# Side-chain edits in a minibinder against an Arthrobacter protein

The target is a three-helix bundle dimerization domain-containing protein from Arthrobacter.

Target sequence: MTGEDEARALVAVINNLSERFPEMPRPDIESVVAEEHGNLNGGPVRDYVPLLVEHAAKKRLTKLAAEVRVSGGLSSVLARKQPAVDNP

Starting binder sequence: SNEELKREILRELRYLKRKIKKYPPSESFMIQFEKAVDIIEDVIKEIEEAGGESPEIAKKLSILLGALKKLKKIADENEKKALQ

The two are predicted to dock like this:
């Protein structure tokens, strides 16, 4: 795998992750991918670097996305406990 | 099949763990190996959660197996250097 093939594969990884996490800004996805890719600099086997990067990035983005949903869901749960609309 | 690929991967992991313990490789090798182990554990969970054969899982398993075989070649070369 050449460096250009690897870079092209990482662009595909970013595009795939953007589709999977539409709520995540693309720059944030790009930053996570770049960090994970940098962690693999100097690795002796390059063929699966895009798989390693995508897997690690997906785990981080899944956790981040779940934290956003829990915060939004928690606010929704709190609103149901307090009848704010019916009790001005 | 995904089960056959899983068995081959586990065989390669057992071999690699033995060689790594006896002939410790470079830090960059260890980083890649440990990340591969993490993926393999997660993919095994995906196999268990899938209701049948998944082509996406099979693709991941094939890539991982190929990578493990390349790591195996490096581990074997490392052993040869250690025995010089």
């Amino acid at each position: 795998m050449t460096g250009e093939d690897e870079a092209r594969a990482l662009v595909a990884v970013i595009n795939n992750l953007s589709e999977r996490f539409p709520e995540m800004p693309r720059p944030d996805i790009e930053s996570v991918v770049a960090e994970e890719h940098g962690n693999l600099n100097g690795g002796p086997v390059r063929d699966y670097v895009p798989l390693l990067v995508e897997h690690a990035a997906k785990k981080r983005l899944t956790k981040l996305a779940a934290e956003v949903r829990v915060s939004g869901g928690l606010s929704s749960v709190l609103a149901r406990k307090q009848p704010a609309v019916d009790n001005p | 099949s995904n089960e056959e690929l899983k068995r081959e991967i586990l065989r390669e992991l057992r071999y690699l763990k033995r060689k790594i313990k006896k002939y410790p490789p470079s830090e960059s090798f260890m980083i890649q190996f440990e990340k591969a182990v993490d993926i393999i554990e997660d993919v095994i969970k995906e196999i268990e959660e899938a209701g049948g054969e998944s082509p996406e899982i099979a693709k991941k398993l094939s890539i991982l197996l190929g990578a493990l075989k390349k790591l195996k070649k490096i581990a074997d070369e490392n052993e040869k250097k250690a025995l010089q």

All structures and outcomes are computed rather than measured, with each effect drawn from a comparison of predicted interfaces.

## 1. Ala67Trp

Ala67, in helix 3 of the binder, rests against target Tyr48. The change to tryptophan decreases predicted affinity, so the starting design remains the parent, the best design so far. The mutant cannot be placed reliably on the target, possibly because the indole is too bulky for this site.

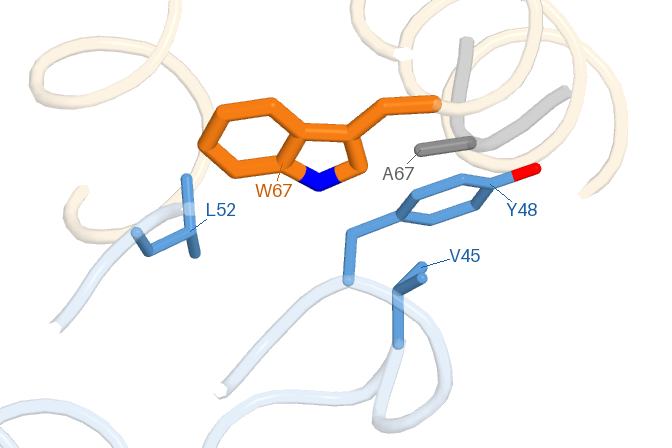
Ala67Trp, with the old side chain in gray, the new one in orange and target Val45, Tyr48 and Leu52 in blue. Throughout, dashed lines are the polar contacts of just the one model drawn; the text counts only contacts that most of the models share.

## 2. Leu64Lys

Binder Leu64, also in helix 3, makes a hydrophobic contact with target Leu51. Lysine is predicted to destabilize the complex severely and is discarded. No dependable binding geometry emerges, but the cost of burying a charge against leucine is a plausible cause.

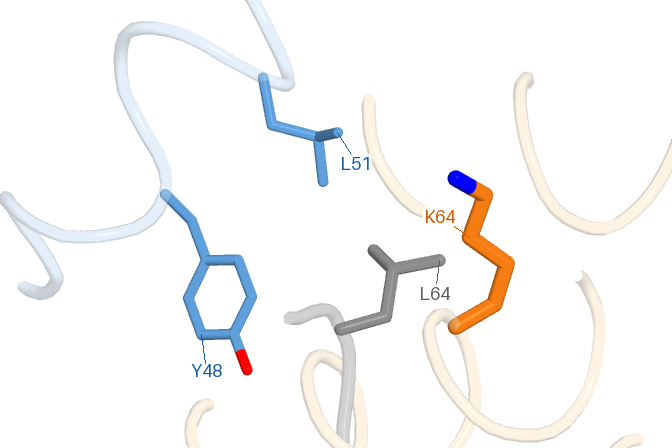
Leu64Lys beside target Tyr48 and Leu51.

## 3. Ile39Lys

From helix 2, binder Ile39 touches target Leu51, Leu52 and His55. The prediction for Ile39Lys is a loss of binding, and isoleucine stays. The mutant's placement is uncertain, although this largely nonpolar patch probably offers little to compensate for stripping water from an ammonium group.

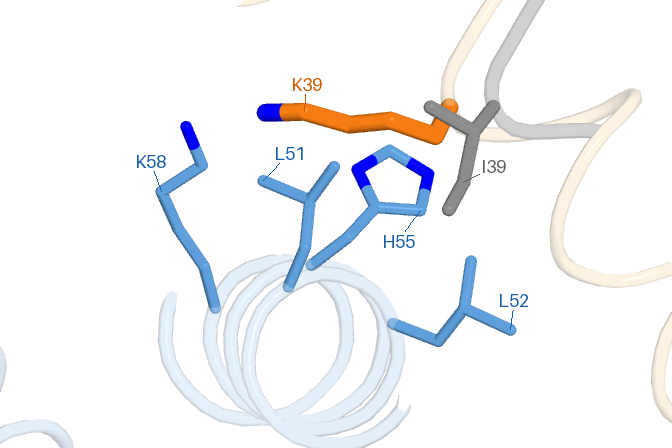
Ile39Lys with target Leu51, Leu52, His55 and Lys58.

## 4. Ser28Asn

Ser28, in binder helix 2, hydrogen bonds to the backbone of target Gly42. The predicted effect of asparagine is neutral, and the parent is retained. Asn28 keeps the bond and also lies against Gly42, suggesting that either small polar group can serve this loop.

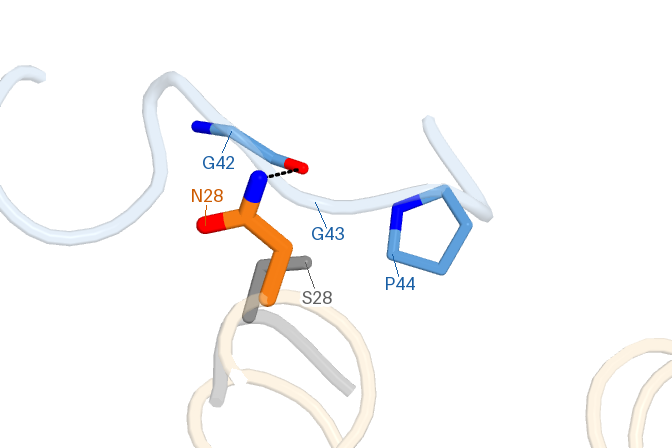
Ser28Asn near target Gly42, Gly43 and Pro44.

## 5. Gln32Leu+Ala67Met

Binder Gln32, in helix 2, contacts target Gly43, Pro44, Val45 and Tyr48. It hydrogen bonds to the Val45 backbone and, through its own backbone, to Tyr48, which binder Ala67 also touches. Together, the edits leave predicted affinity about the same, and neither is kept.

Leu32 meets target Pro44, Val45 and Leu52 without those bonds, while Met67 contacts Tyr48 and Leu52 and makes a backbone hydrogen bond to Tyr48. Binder Lys70 gains a contact, but Ser28, Phe29 and Ala36 lose theirs, so gains and losses may cancel.

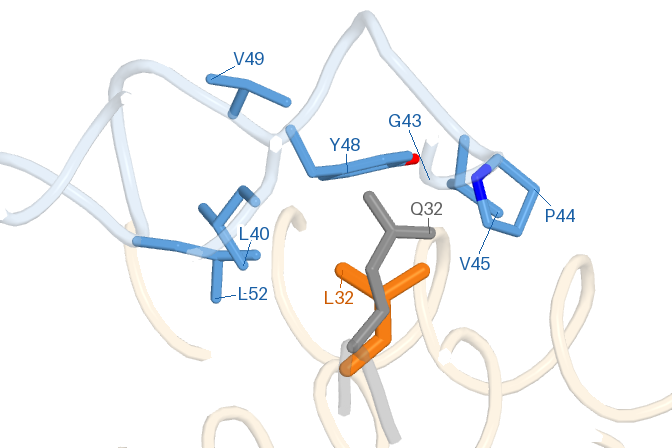
Gln32Leu among target Leu40, Gly43, Pro44, Val45, Tyr48 and Leu52.

## 6. Ile31Val

Binder Ile31, in helix 2, only grazes target Asn39 and Leu40. Valine leaves the modelled stability of the complex essentially unchanged and is not adopted. Its contact is equally marginal, so the lost methyl group probably contributes little.

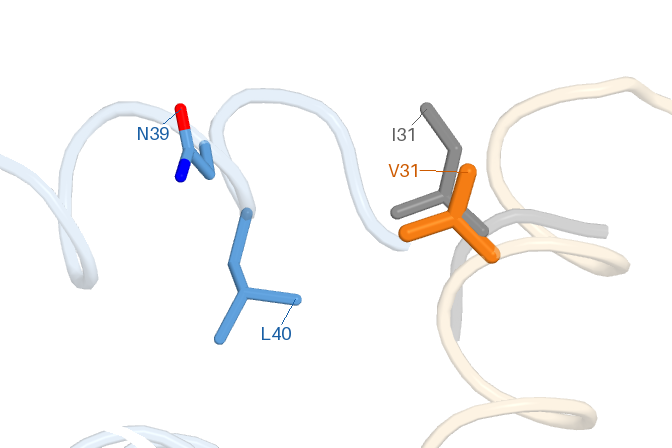
Ile31Val beside target Asn39 and Leu40.

## 7. Asp42Glu+Leu71Tyr

Asp42, in binder helix 2, lies against target His55, hydrogen bonds to it and forms a salt bridge with Lys59. Binder Leu71, in helix 3, touches target Val45. The computed result for the pair is a loss of binding, and the parent stands. No trustworthy arrangement is obtained. Either larger side chain might disturb a close fit, but their effects cannot be separated.

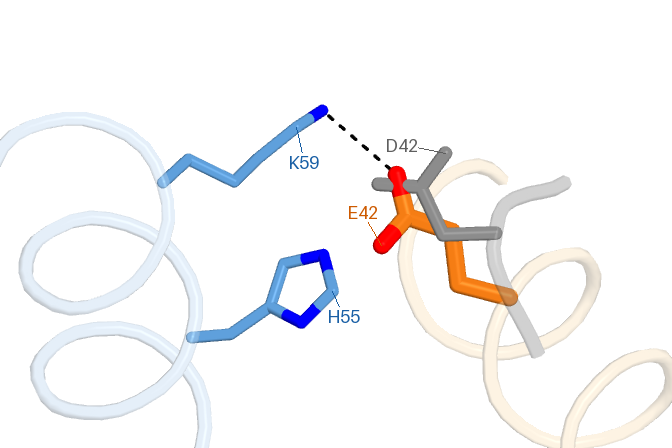
Asp42Glu with target His55 and Lys59.

## 8. Phe33Tyr

Binder Phe33, in helix 2, makes only glancing contact with target Tyr48. The expected effect of tyrosine on binding is neutral, so phenylalanine remains. The new ring is just as peripheral, and its hydroxyl appears to find no partner on the target.

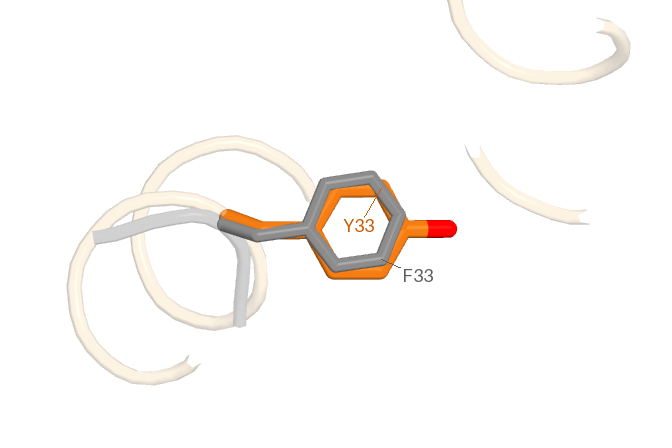
Phe33Tyr, with no target residue close enough to be drawn.

## 9. Leu83Lys

Leu83, near the end of binder helix 3, has no consistent target contact. The change to lysine does not appreciably alter predicted affinity and is not carried forward. Lys83 likewise stays clear of the target, which probably explains why a charge is tolerated here.

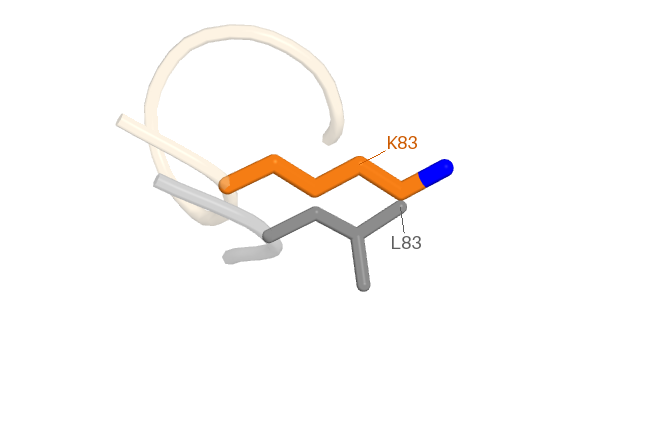
Leu83Lys, with no target residue within drawing range.

## 10. Lys35Tyr

Binder Lys35, in helix 2, forms a salt bridge with target Glu36 and touches Leu40. Tyrosine is predicted to stabilize the complex greatly, and this mutant becomes the parent.

Tyr35 hydrogen bonds to target Glu36 and Asn39 and nestles against Asn39, Leu40, Leu52 and Ala56. Nearby, binder Gln32 exchanges target Tyr48 for Leu40 and Leu52, and binder Ser28 now touches target Gly42 without a hydrogen bond. Tyrosine seems to suit this mixed surface because its ring covers nonpolar residues while its hydroxyl satisfies the polar rim.

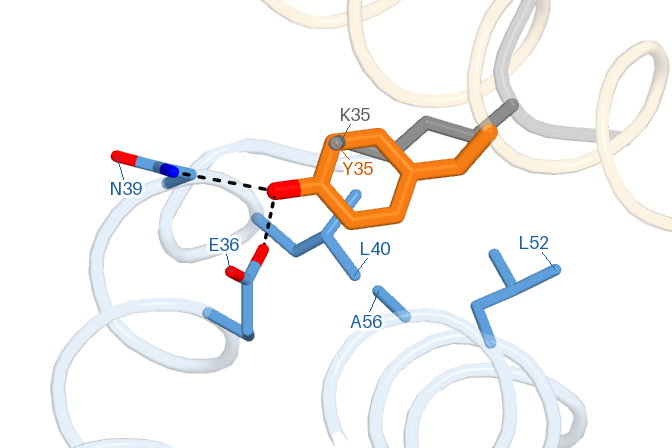
Lys35Tyr among target Glu36, Asn39, Leu40, Leu52 and Ala56.

## 11. Phe29Asn

Binder Phe29, in helix 2, sits against target Pro44. The prediction for asparagine is a large loss of binding, and the edit is rejected. Asn29 makes no lasting contact, and the binder shifts: its Gln32 loses the bond to target Val45, while its Val43 and Glu46 reach target His55. Aromatic rings pair well with proline, and this pairing may hold the binder in register on the loop.

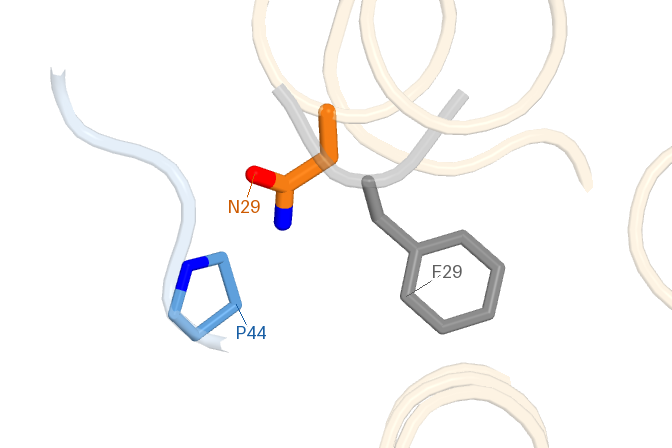
Phe29Asn beside target Pro44.

## 12. Lys70Val

In the parent, Lys70 of helix 3 lies along target Val45 and Tyr48 and forms a salt bridge with Asp47. The predicted binding outlook for valine is negative, so lysine stays. Val70 retains only the Val45 contact. Loss of the charge pair is one possible cause, and valine's short, branched shape is another.

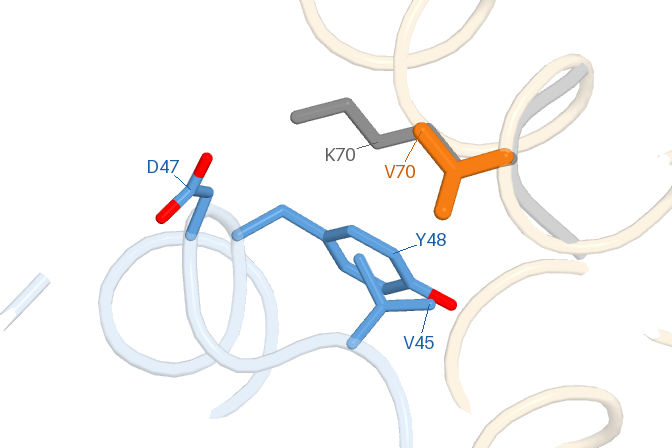
Lys70Val with target Val45, Asp47 and Tyr48.

## 13. Lys70Glu

This edit reverses the charge of binder Lys70, the partner of target Asp47. It makes little difference to predicted affinity, and the parent is kept. Like valine, Glu70 touches only target Val45, so the contacts do not explain why the two mutants differ. The salt bridge appears dispensable, and a long, polar, helix-favoring side chain may matter more.

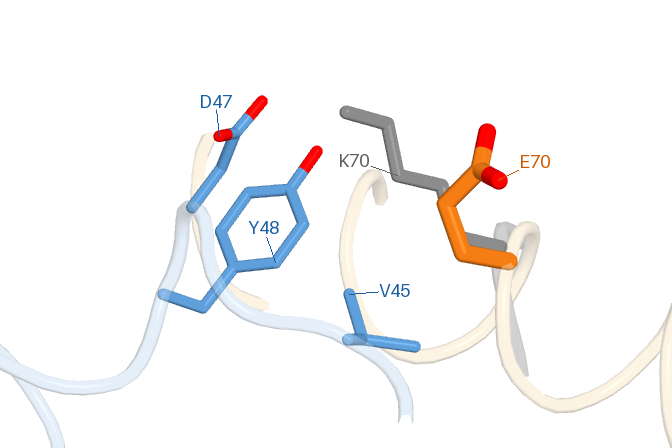
Lys70Glu with target Val45, Asp47 and Tyr48.

## 14. Ser28Gly

Binder Ser28 now simply rests against target Gly42. Glycine stabilizes the modelled complex and joins Tyr35 in the new parent. Gly28 only brushes target Gly42, Gly43 and Pro44, so added packing does not account for the gain. Removing a hydroxyl that no longer bonds to the target may let the loop settle more easily.

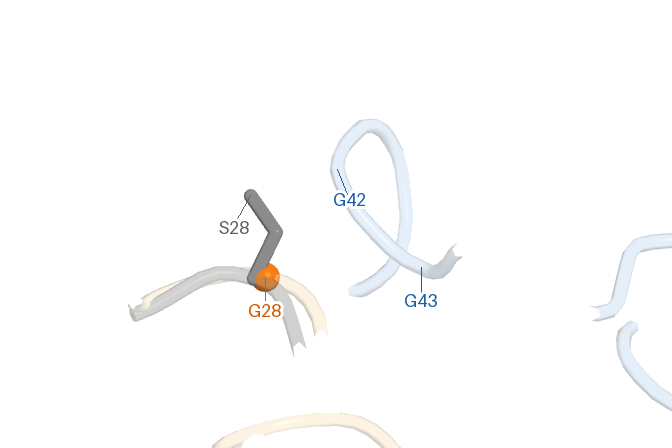
Ser28Gly near target Gly42 and Gly43.

## 15. Ala67Ser+Leu71Ile

Binder Ala67 and Leu71 contact target Tyr48 and Val45, respectively. The computed result is a loss of binding, and both edits are dropped. Ser67 still meets Tyr48, but Ile71 scarcely reaches Val45, and binder Gln32 loses target Pro44. Looser packing or a hydroxyl in nonpolar surroundings could be responsible, though neither edit is tested alone.

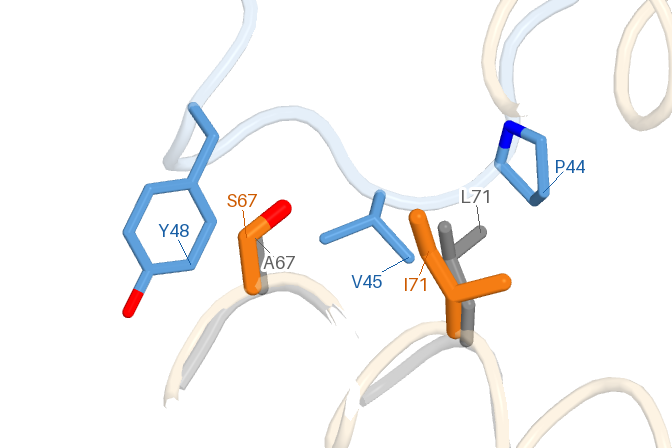
Ala67Ser+Leu71Ile beside target Pro44, Val45 and Tyr48.

## 16. Ile39Thr

In the current parent, Ile39 touches target Leu51 and His55. The predicted outlook for threonine is neutral, and isoleucine is retained. Thr39 contacts target Leu52 and His55, while binder Ala36 and Leu64 gain contacts and Gln32 loses one. Unlike lysine, threonine is uncharged and shares isoleucine's branching, which may be why it is tolerated.

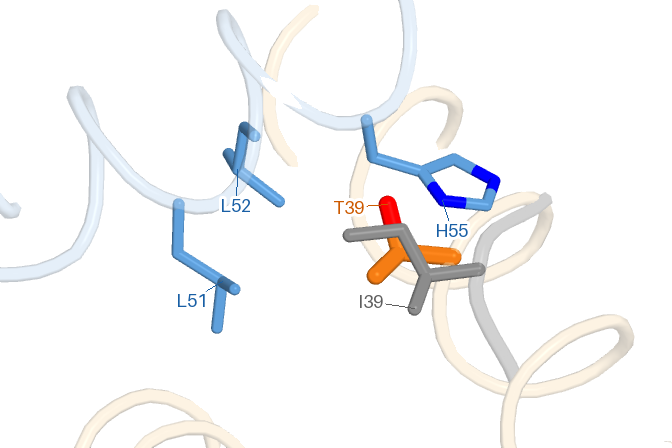
Ile39Thr with target Leu51, Leu52 and His55.

## 17. Gln32Glu+Ala67Gly

Binder Gln32 contacts target Leu40, Gly43, Pro44, Val45 and Leu52 and hydrogen bonds to the Val45 backbone, while binder Ala67 touches target Tyr48. The double change increases predicted affinity, and both edits pass into the parent.

Glu32 keeps the hydrogen bond and trades target Pro44 and Leu52 for Tyr48. Gly67 only skims Val45 and Tyr48, and binder Leu64 regains target Leu51. Removing the alanine methyl may make room for Tyr48 to meet Glu32, but the gain can be assigned only to the pair.

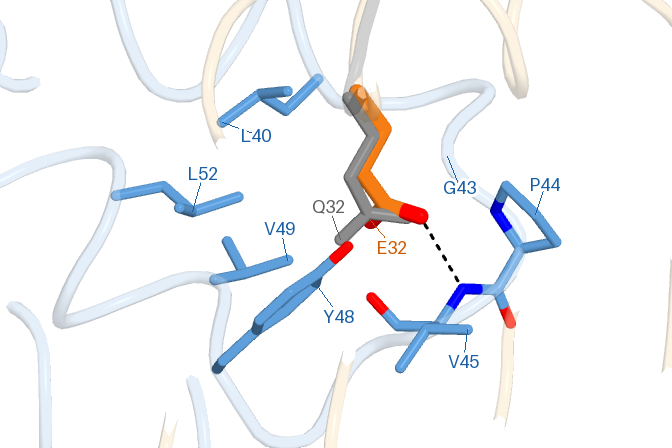
Gln32Glu among target Leu40, Gly43, Pro44, Val45, Tyr48 and Leu52.

## 18. Glu32Tyr

Binder Glu32 lies among target Leu40, Gly43, Val45 and Tyr48, bonded to the Val45 backbone. Tyrosine is predicted to destabilize the complex sharply, so glutamate stays. Tyr32 preserves the bond and picks up target Pro44 and Leu52 but loses Tyr48, which binder Lys70 now touches. These contacts hardly explain so large a loss, although the rigid ring may strain the fit against the loop.

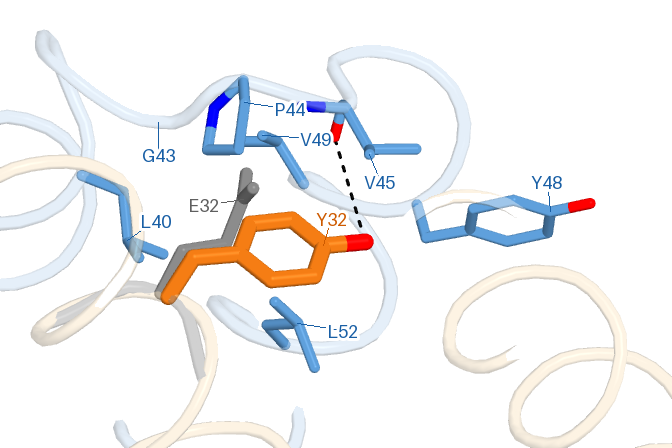
Glu32Tyr among target Leu40, Gly43, Pro44, Val45, Tyr48 and Leu52.

## 19. Gly67Thr

Binder Gly67 lies just within reach of target Val45 and Tyr48. The prediction for threonine is a loss of binding, and glycine is kept. Thr67 presses against Tyr48, but binder Glu32 loses that residue, and binder Ile39 and Leu64 both lose target Leu51, with Ile39 meeting Leu52 instead. The branched side chain may gain its own contact at the expense of its neighbors.

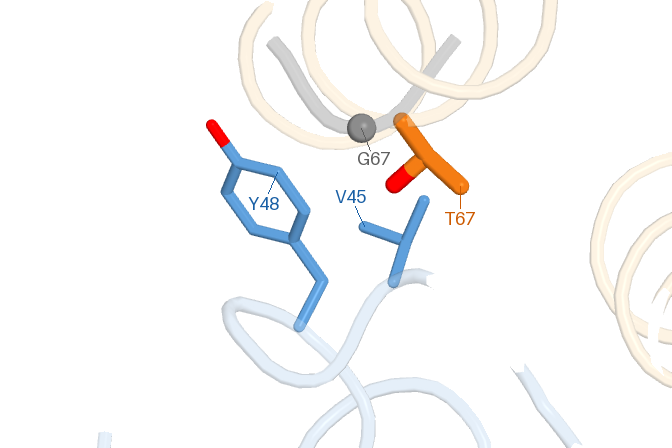
Gly67Thr beside target Val45 and Tyr48.

## What the target wants from a binder

The best design is Ser28Gly+Gln32Glu+Lys35Tyr+Ala67Gly. Its interface is confidently modelled, and its predicted binding is far better than that of the starting design.

Final binder sequence: SNEELKREILRELRYLKRKIKKYPPSEGFMIEFEYAVDIIEDVIKEIEEAGGESPEIAKKLSILLGGLKKLKKIADENEKKALQ

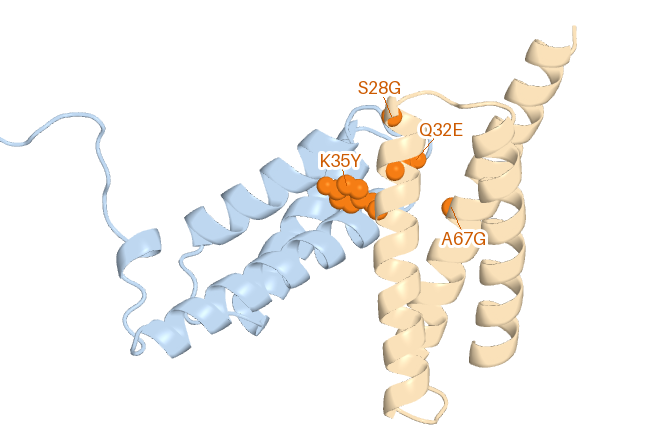
The whole final complex, with the target in pale blue, the binder in pale orange and side chains that differ from the start as orange spheres.

Binder helices 2 and 3 carry the interface. On helix 2, the predictions favor tyrosine at position 35, where it covers target Leu40, Leu52 and Ala56 and hydrogen bonds to Glu36 and Asn39. Facing the target loop, they favor glycine at binder position 28, phenylalanine at 29 against target Pro44, and a flexible polar residue at 32 that bonds to the target Val45 backbone. The best combination tried pairs binder Glu32 with Gly67.

The predictions also favor an uncharged residue at binder position 39 and a hydrophobic one at 64, both near target Leu51. Binder Asp42 and Leu71 are best retained, although the evidence comes only from paired edits. Position 70 accepts a long polar side chain of either charge. Binder Ile63 and Ile74 supply further packing but are untested, while the edits at 31, 33 and 83 matter little.

The changes to avoid in the binder, on these predictions, are lysine at 39 or 64, asparagine in place of the ring at 29, tyrosine at 32, valine at 70, and tryptophan or threonine at 67.